# Reading a minibinder interface on an anti-sigma factor antagonist

An isoleucine sits at the heart of this site, where side chains from different binder helices meet. It belongs to the target, an anti-sigma factor antagonist from Oscillatoriales, paired here with a 75-residue minibinder. Every complex is a computed model, and every binding outcome is a prediction drawn from it.

Target sequence: MYASITDRGLVTVIRPRGEINASNAAAFQDQLTDTVASASNSRVVVDMDQVESLDSSGLMALVSGHSLAVRQGCEFGVCSVSPSIRIIFEISQLDRVFKIYGSPADVTAAIA

Starting binder: SLRRLKRERRRAVGDPRRFFRIARRIVERRAEEDGSDRRIVRAGARFIRESRSGEQEREFLRILKRIKEGVIERQ

In silico complex, binder last:
Amino acid sequence: MYASITDRGLVTVIRPRGEINASNAAAFQDQLTDTVASASNSRVVVDMDQVESLDSSGLMALVSGHSLAVRQGCEFGVCSVSPSIRIIFEISQLDRVFKIYGSPADVTAAIA
Amino acid sequence: SLRRLKRERRRAVGDPRRFFRIARRIVERRAEEDGSDRRIVRAGARFIRESRSGEQEREFLRILKRIKEGVIERQ
Repeated sequence: MYASITDRGLVTVIRPRGEINASNAAAFQDQLTDTVASASNSRVVVDMDQVESLDSSGLMALVSGHSLAVRQGCEFGVCSVSPSIRIIFEISQLDRVFKIYGSPADVTAAIA
Repeated sequence: SLRRLKRERRRAVGDPRRFFRIARRIVERRAEEDGSDRRIVRAGARFIRESRSGEQEREFLRILKRIKEGVIERQ
């Protein structure tokens, strides 16, 4: 398992760690899409706090999870995005696609 | 401004040389706005360098085309 998963009733949080690149992105994508497909609530959030880097394979994994969530009527977002990861989203225009929260706490606050 | 640069980058999706030139300008501008943060410059440069290598360039450009064609408003 490449990321830890927490189900908080309203939000399922996935926490990948380290680099997400061609060597591990397929496994991460499988885990992410399985989590989205099995979500018992309407929101999945990827917590990027411990992610050191992303390449295009890592981005594709996130895009795939997002696309599945949209098809299922499930909200999909990211949180704890470091400045180093945020610039990657801005280069790729994913800052316009993903809902970006400051922290996991901000995700639960946004539900209210 | 970053907004203008991002608009220009969107228009350059079909021209990889122009796209990555604009991407470098976005990295520089964001780093300037965030206090000349060298981590932003380093991360952006690495991503651009890796995205220009062989098969990753094709994959990255495919991602950009899907985003441009399938922008999703639900958040």

Each variant is made from, and compared with, the parent, meaning the best design so far. Residues are the binder's unless marked as the target's.

## Helices 3 and 4 at the hydrophobic patch

Problem: Does Phe47Ile/Glu59Gly favour or disfavour binding?

Solution: It strongly disfavours predicted binding. On helix 3, Phe47 rests against target Asp55, Leu59, Ile88 and Ile91, whereas isoleucine reaches only Ile88. On helix 4, glycine gives up Glu59's hydrogen bond to target Ser56. The pose also shifts. Both side chains shrink, so either could be responsible.

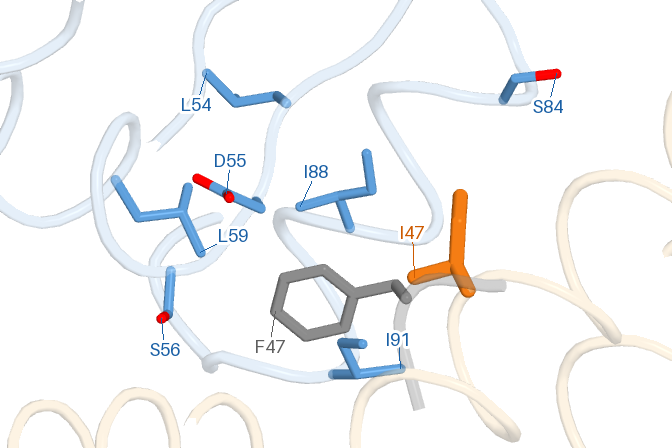
Phe47Ile, old side chain gray and new orange, with target residues including Leu59, Ile88 and Ile91 in blue. Throughout, dashed lines are the polar contacts of just the one model drawn; a bond that most other predictions lack is treated as absent in the text.

Problem: Would you keep Glu50Ser/Ile63Ala or drop it?

Solution: Drop it; modelled binding suffers. Position 50 on helix 3 only grazes the target either way. Ile63 on helix 4 covers target Leu59 and Met60, while alanine retains just Met60, so lost hydrophobic packing is a plausible cause.

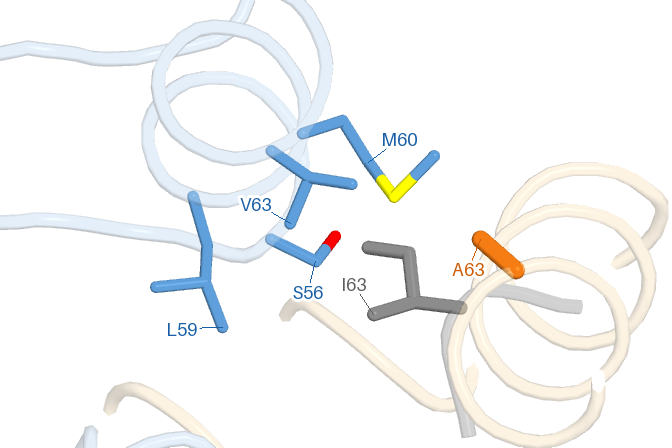
Ile63Ala beside target Leu59, Met60 and Val63.

Problem: Is Arg10Glu/Ile63Ala a gain, a loss or neutral?

Solution: A predicted loss. On helix 1, Glu10 replaces a like-charge encounter with target Arg96 by a salt bridge, but Ala63 again lets go of target Leu59. Suspicion falls on the shared alanine, though neither variant isolates it.

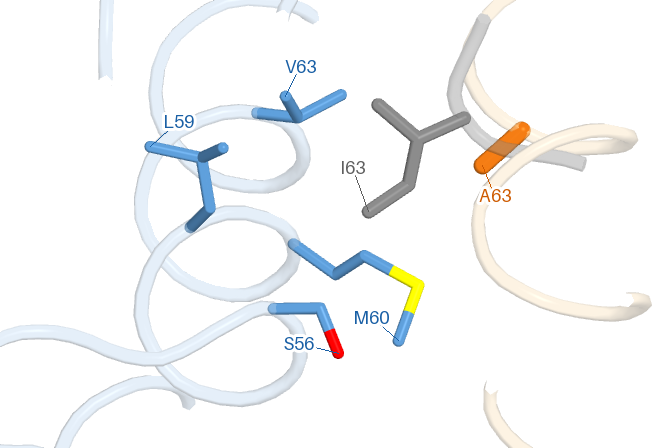
Ile63Ala facing target Ser56, Leu59 and Met60.

## The tail and helix 2

Problem: After Glu73Arg, does binding go down?

Solution: No, it is predicted to rise, and this variant becomes the parent. Glu73, in the C-terminal tail, has no lasting partner, whereas Arg73 hydrogen-bonds through its backbone to target His66. Neighbouring Arg74 gains hydrogen bonds to the backbone of target Asp95 and Phe98. The benefit may therefore come from a better-seated tail.

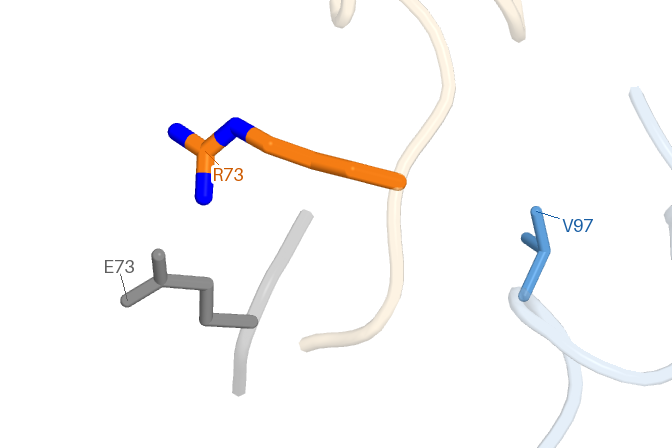
Glu73Arg near target Val97, with the old binder laid onto the new pose.

Problem: Does Arg30His enhance binding?

Solution: No, it reduces computed binding. Both side chains lean from helix 2 onto target Ile87, but the salt bridge to target Glu90 becomes a hydrogen bond. That charge pair apparently outweighs any repulsion from nearby target Arg86.

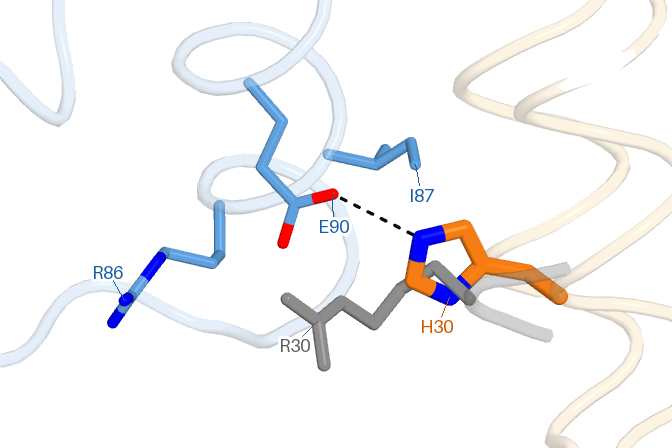
Arg30His among target Arg86, Ile87 and Glu90.

## The central helices and their rim

Problem: Is Ile67Leu worse at binding than the parent?

Solution: Yes, far worse in the prediction. Ile67 on helix 4 nestles against target Gln93, Leu94 and Val97; leucine meets target Val63 instead, and the tail loses contacts. Since both are hydrophobic and equally large, branching probably matters.

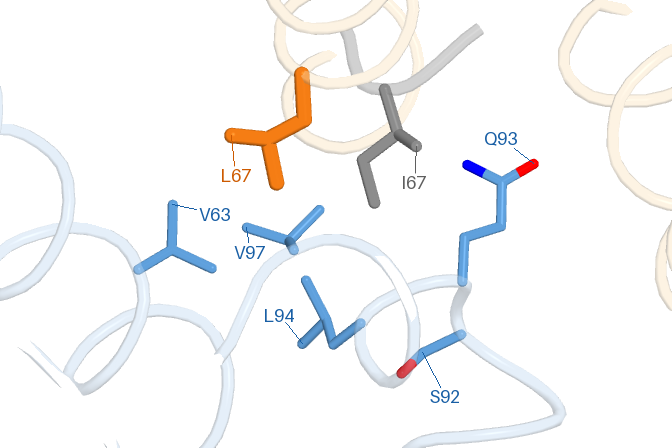
Ile67Leu with target Val63, Gln93, Leu94 and Val97.

Problem: Does Phe47Leu/Ile63Met favour or disfavour binding?

Solution: It heavily disfavours modelled binding. In the parent, Phe47 spans the hydrophobic patch and Ile63 touches target Met60. The variant cannot be placed reliably, so its contacts are unknown, but staying hydrophobic seems insufficient.

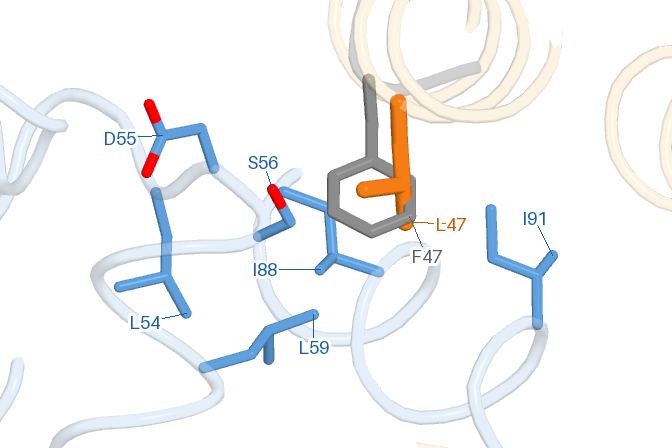
Phe47Leu beside target Leu59, Ile88 and Ile91.

Problem: Would you keep Phe47Ile/Glu50Gln?

Solution: Drop it; predicted binding suffers badly, and no trustworthy complex emerges. Glutamine should ease Glu50's repulsion from target Asp55, but any relief seems overwhelmed by removing the aromatic ring.

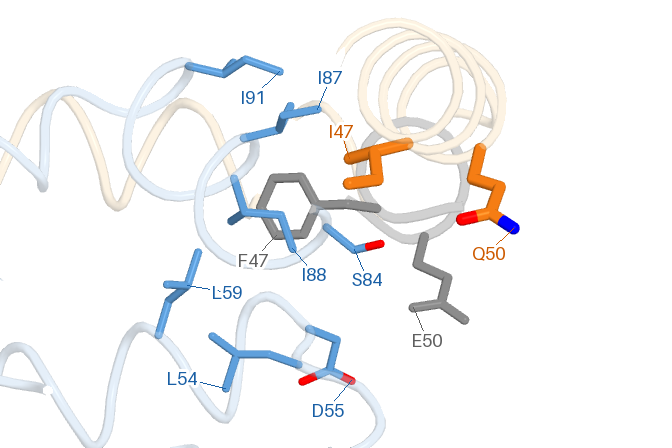
Phe47Ile/Glu50Gln with target Asp55, Leu59, Ile88 and Ile91.

Problem: How would you label Glu59Asp/Ile72Phe: gain, loss or neutral?

Solution: A computed loss. Asp59 still touches target Met60 and adds a hydrogen bond to target Ser57, while tail residue 72 stays against target Val97. These local contacts do not explain the result. Elsewhere, Arg46 loses its salt bridge to target Glu19, and Arg73 its bond to target His66, which may contribute.

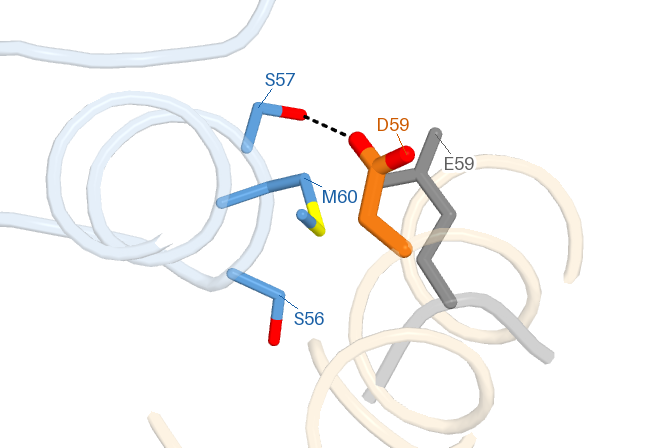
Glu59Asp near target Ser56, Ser57 and Met60.

Problem: Does binding fall after Arg10Trp/Phe47Met?

Solution: Yes, it is expected to fall steeply, and the model finds no dependable arrangement. Tryptophan removes a positive charge near target Arg96, while flexible methionine replaces the ring lying on target Ile88 and Ile91. Every replacement of Phe47 fares poorly, suggesting that its broad, flat shape matters, although each comes with another mutation.

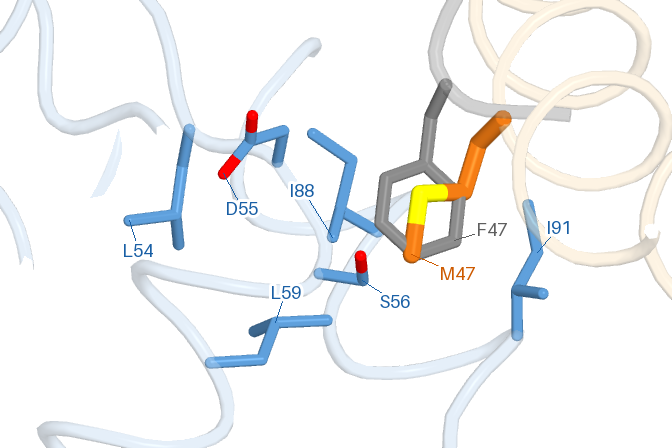
Phe47Met against target Leu59, Ile88 and Ile91.

Problem: Does Gly44Ser enhance binding?

Solution: No, it sharply reduces predicted binding and leaves the pose uncertain. Gly44 on helix 3 just brushes target Ile87 and Ile91. Having no side chain may permit a close approach that even serine obstructs.

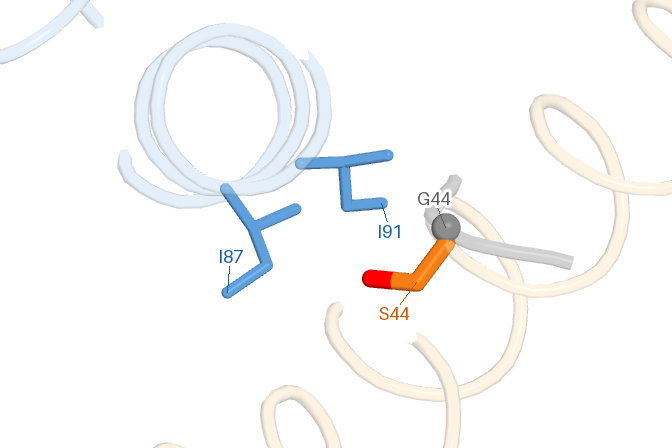
Gly44Ser opposite target Ile87 and Ile91.

## The edges of the site

Problem: Does Ile40Tyr/Gln75Tyr bind worse than the parent?

Solution: Yes, much worse as modelled. Position 40 on helix 3 keeps target Pro83 and Ile87. Terminal Gln75, however, lies against target His66 and Val70 and hydrogen-bonds to the backbone of target Cys74 and Phe76; tyrosine trades these for contact with target Arg96. A dislodged tail is the likelier explanation.

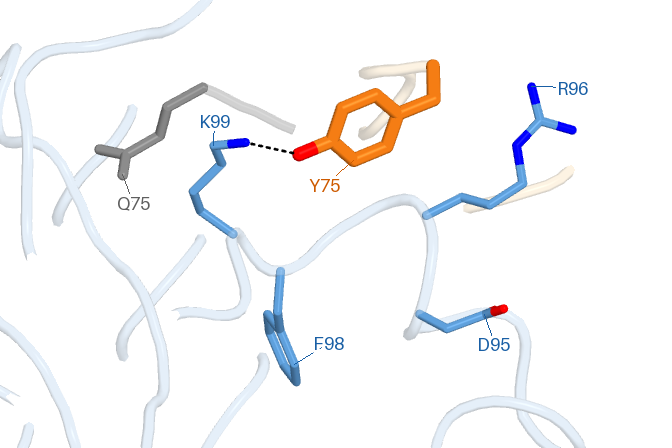
Gln75Tyr near target Asp95, Arg96, Phe98 and Lys99, with the old binder laid onto the new pose.

Problem: Is binding favoured or disfavoured by Gln56Asn/Ile63Ala?

Solution: Strongly disfavoured, by prediction. On helix 4, Gln56 hydrogen-bonds to target Asp55 and Ser57, while the shorter asparagine only skims the surface. Ala63 retains target Met60, but Ile67 and the tail lose contacts. That wider loosening may matter; the mutations' shares cannot be separated.

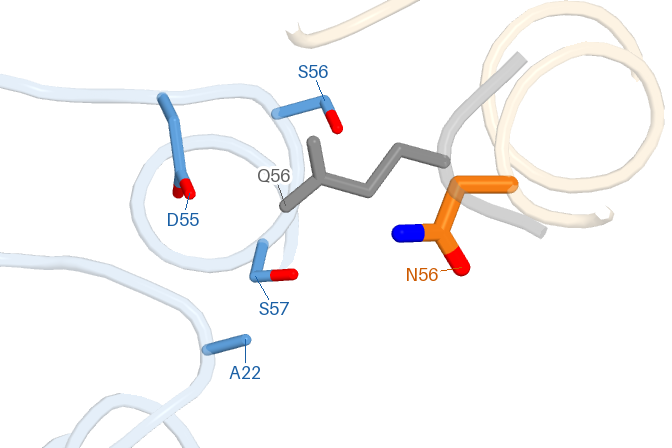
Gln56Asn beside target Asp55, Ser56 and Ser57.

Problem: Would you keep Gln56Ala/Leu64Ile or drop it?

Solution: Keep it; predicted binding improves, and both mutations join Glu73Arg in the parent. Ala56 surrenders glutamine's hydrogen bonds, but Glu59 now bonds to target Ser56 and Ser57. Position 64, also on helix 4, stays against target Ser92. Alanine may leave room for Glu59, though neither mutation can claim the credit alone.

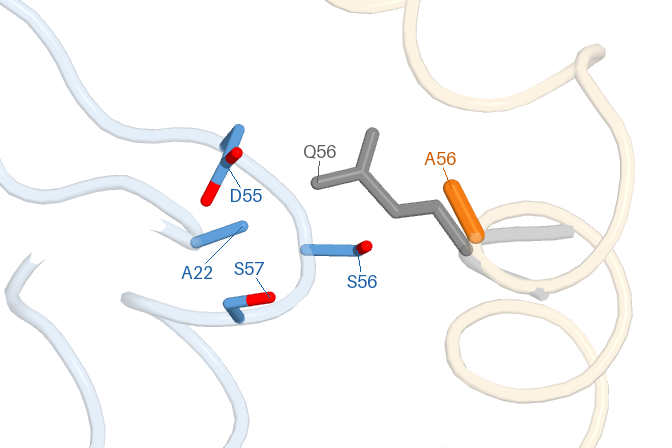
Gln56Ala beside target Asp55, Ser56 and Ser57.

Problem: Is Ile72Leu a gain, a loss or neutral?

Solution: About neutral in the model, so the parent stays. Both side chains rest on target Val63 and Val97, suggesting that this tail position accepts either branching pattern.

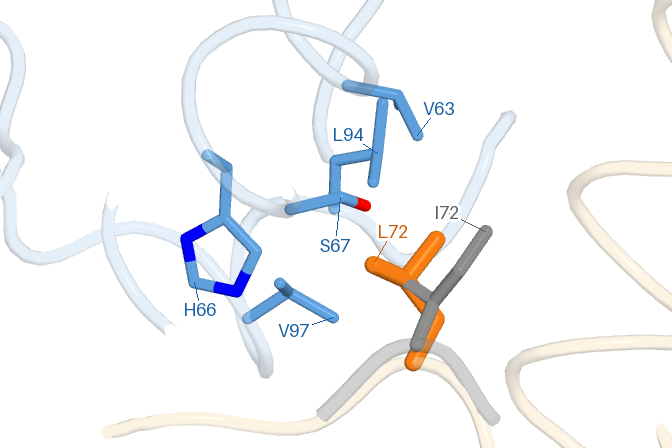
Ile72Leu with target Val63, His66 and Val97.

## Along helix 2

Problem: Does binding go down after Ile26Arg?

Solution: Yes, computed binding drops greatly, with no credible placement. Ile26 only lightly touches target Ile87. Arginine might bring charge too near the hydrophobic patch or disturb the binder's own fold.

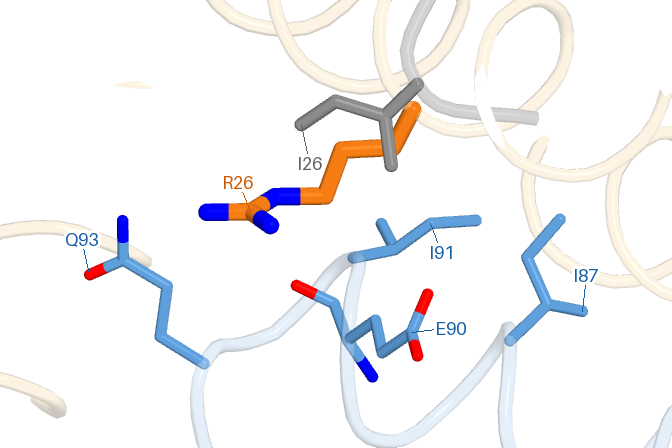
Ile26Arg near target Ile87, Glu90 and Ile91.

Problem: Does Asp34Arg/Arg66Met enhance binding?

Solution: No, it greatly reduces predicted binding, and the complex cannot be modelled with confidence. Neither Asp34 on helix 2 nor Arg66 on helix 4 consistently touches the target in the parent, so contacts offer no explanation.

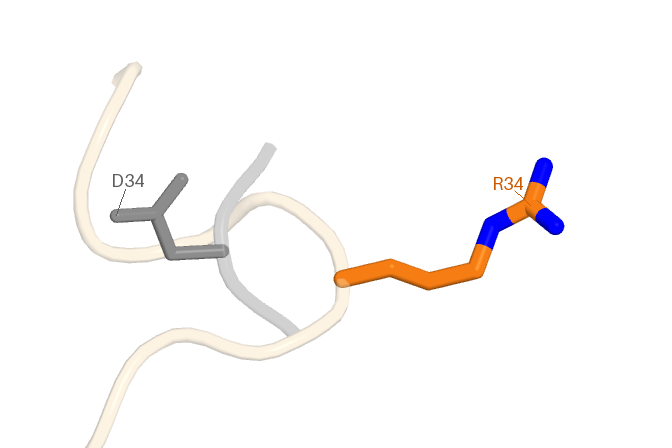
Asp34Arg laid onto the parent's pose, with no target residue close enough to draw.

## The whole interface

The best design carries Gln56Ala/Leu64Ile/Glu73Arg. It is predicted to bind better than the starting binder, with a confidently modelled interface.

Final binder: SLRRLKRERRRAVGDPRRFFRIARRIVERRAEEDGSDRRIVRAGARFIRESRSGEAEREFLRIIKRIKEGVIRRQ

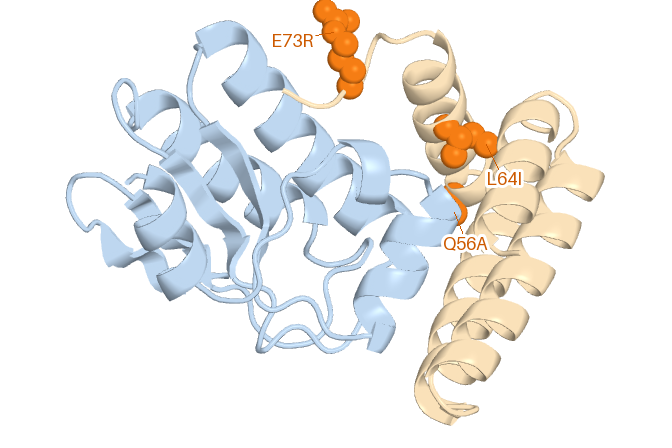
The final complex, target pale blue and binder pale orange, with the side chains changed from the start as orange spheres.

The predictions favour a closely fitted hydrophobic centre: aromatic Phe47 over target Leu59, Ile88 and Ile91, glycine at 44, and β-branched Ile67 against target Leu94 and Val97. Isoleucine also seems preferred at 63, though the evidence there and at 47 comes from paired mutations.

Around that centre, they favour Arg30 paired with target Glu90, and Glu59 reaching target Ser56 and Ser57, as it does with Ala56 and Ile64 together. The tail does best with isoleucine or leucine at 72, arginine at 73, and Gln75 bonding to the target's backbone.

Avoid shrinking the central side chains, enlarging position 44 or putting arginine at 26. Do not assume that a swap is harmless because it is conservative or lies outside the interface.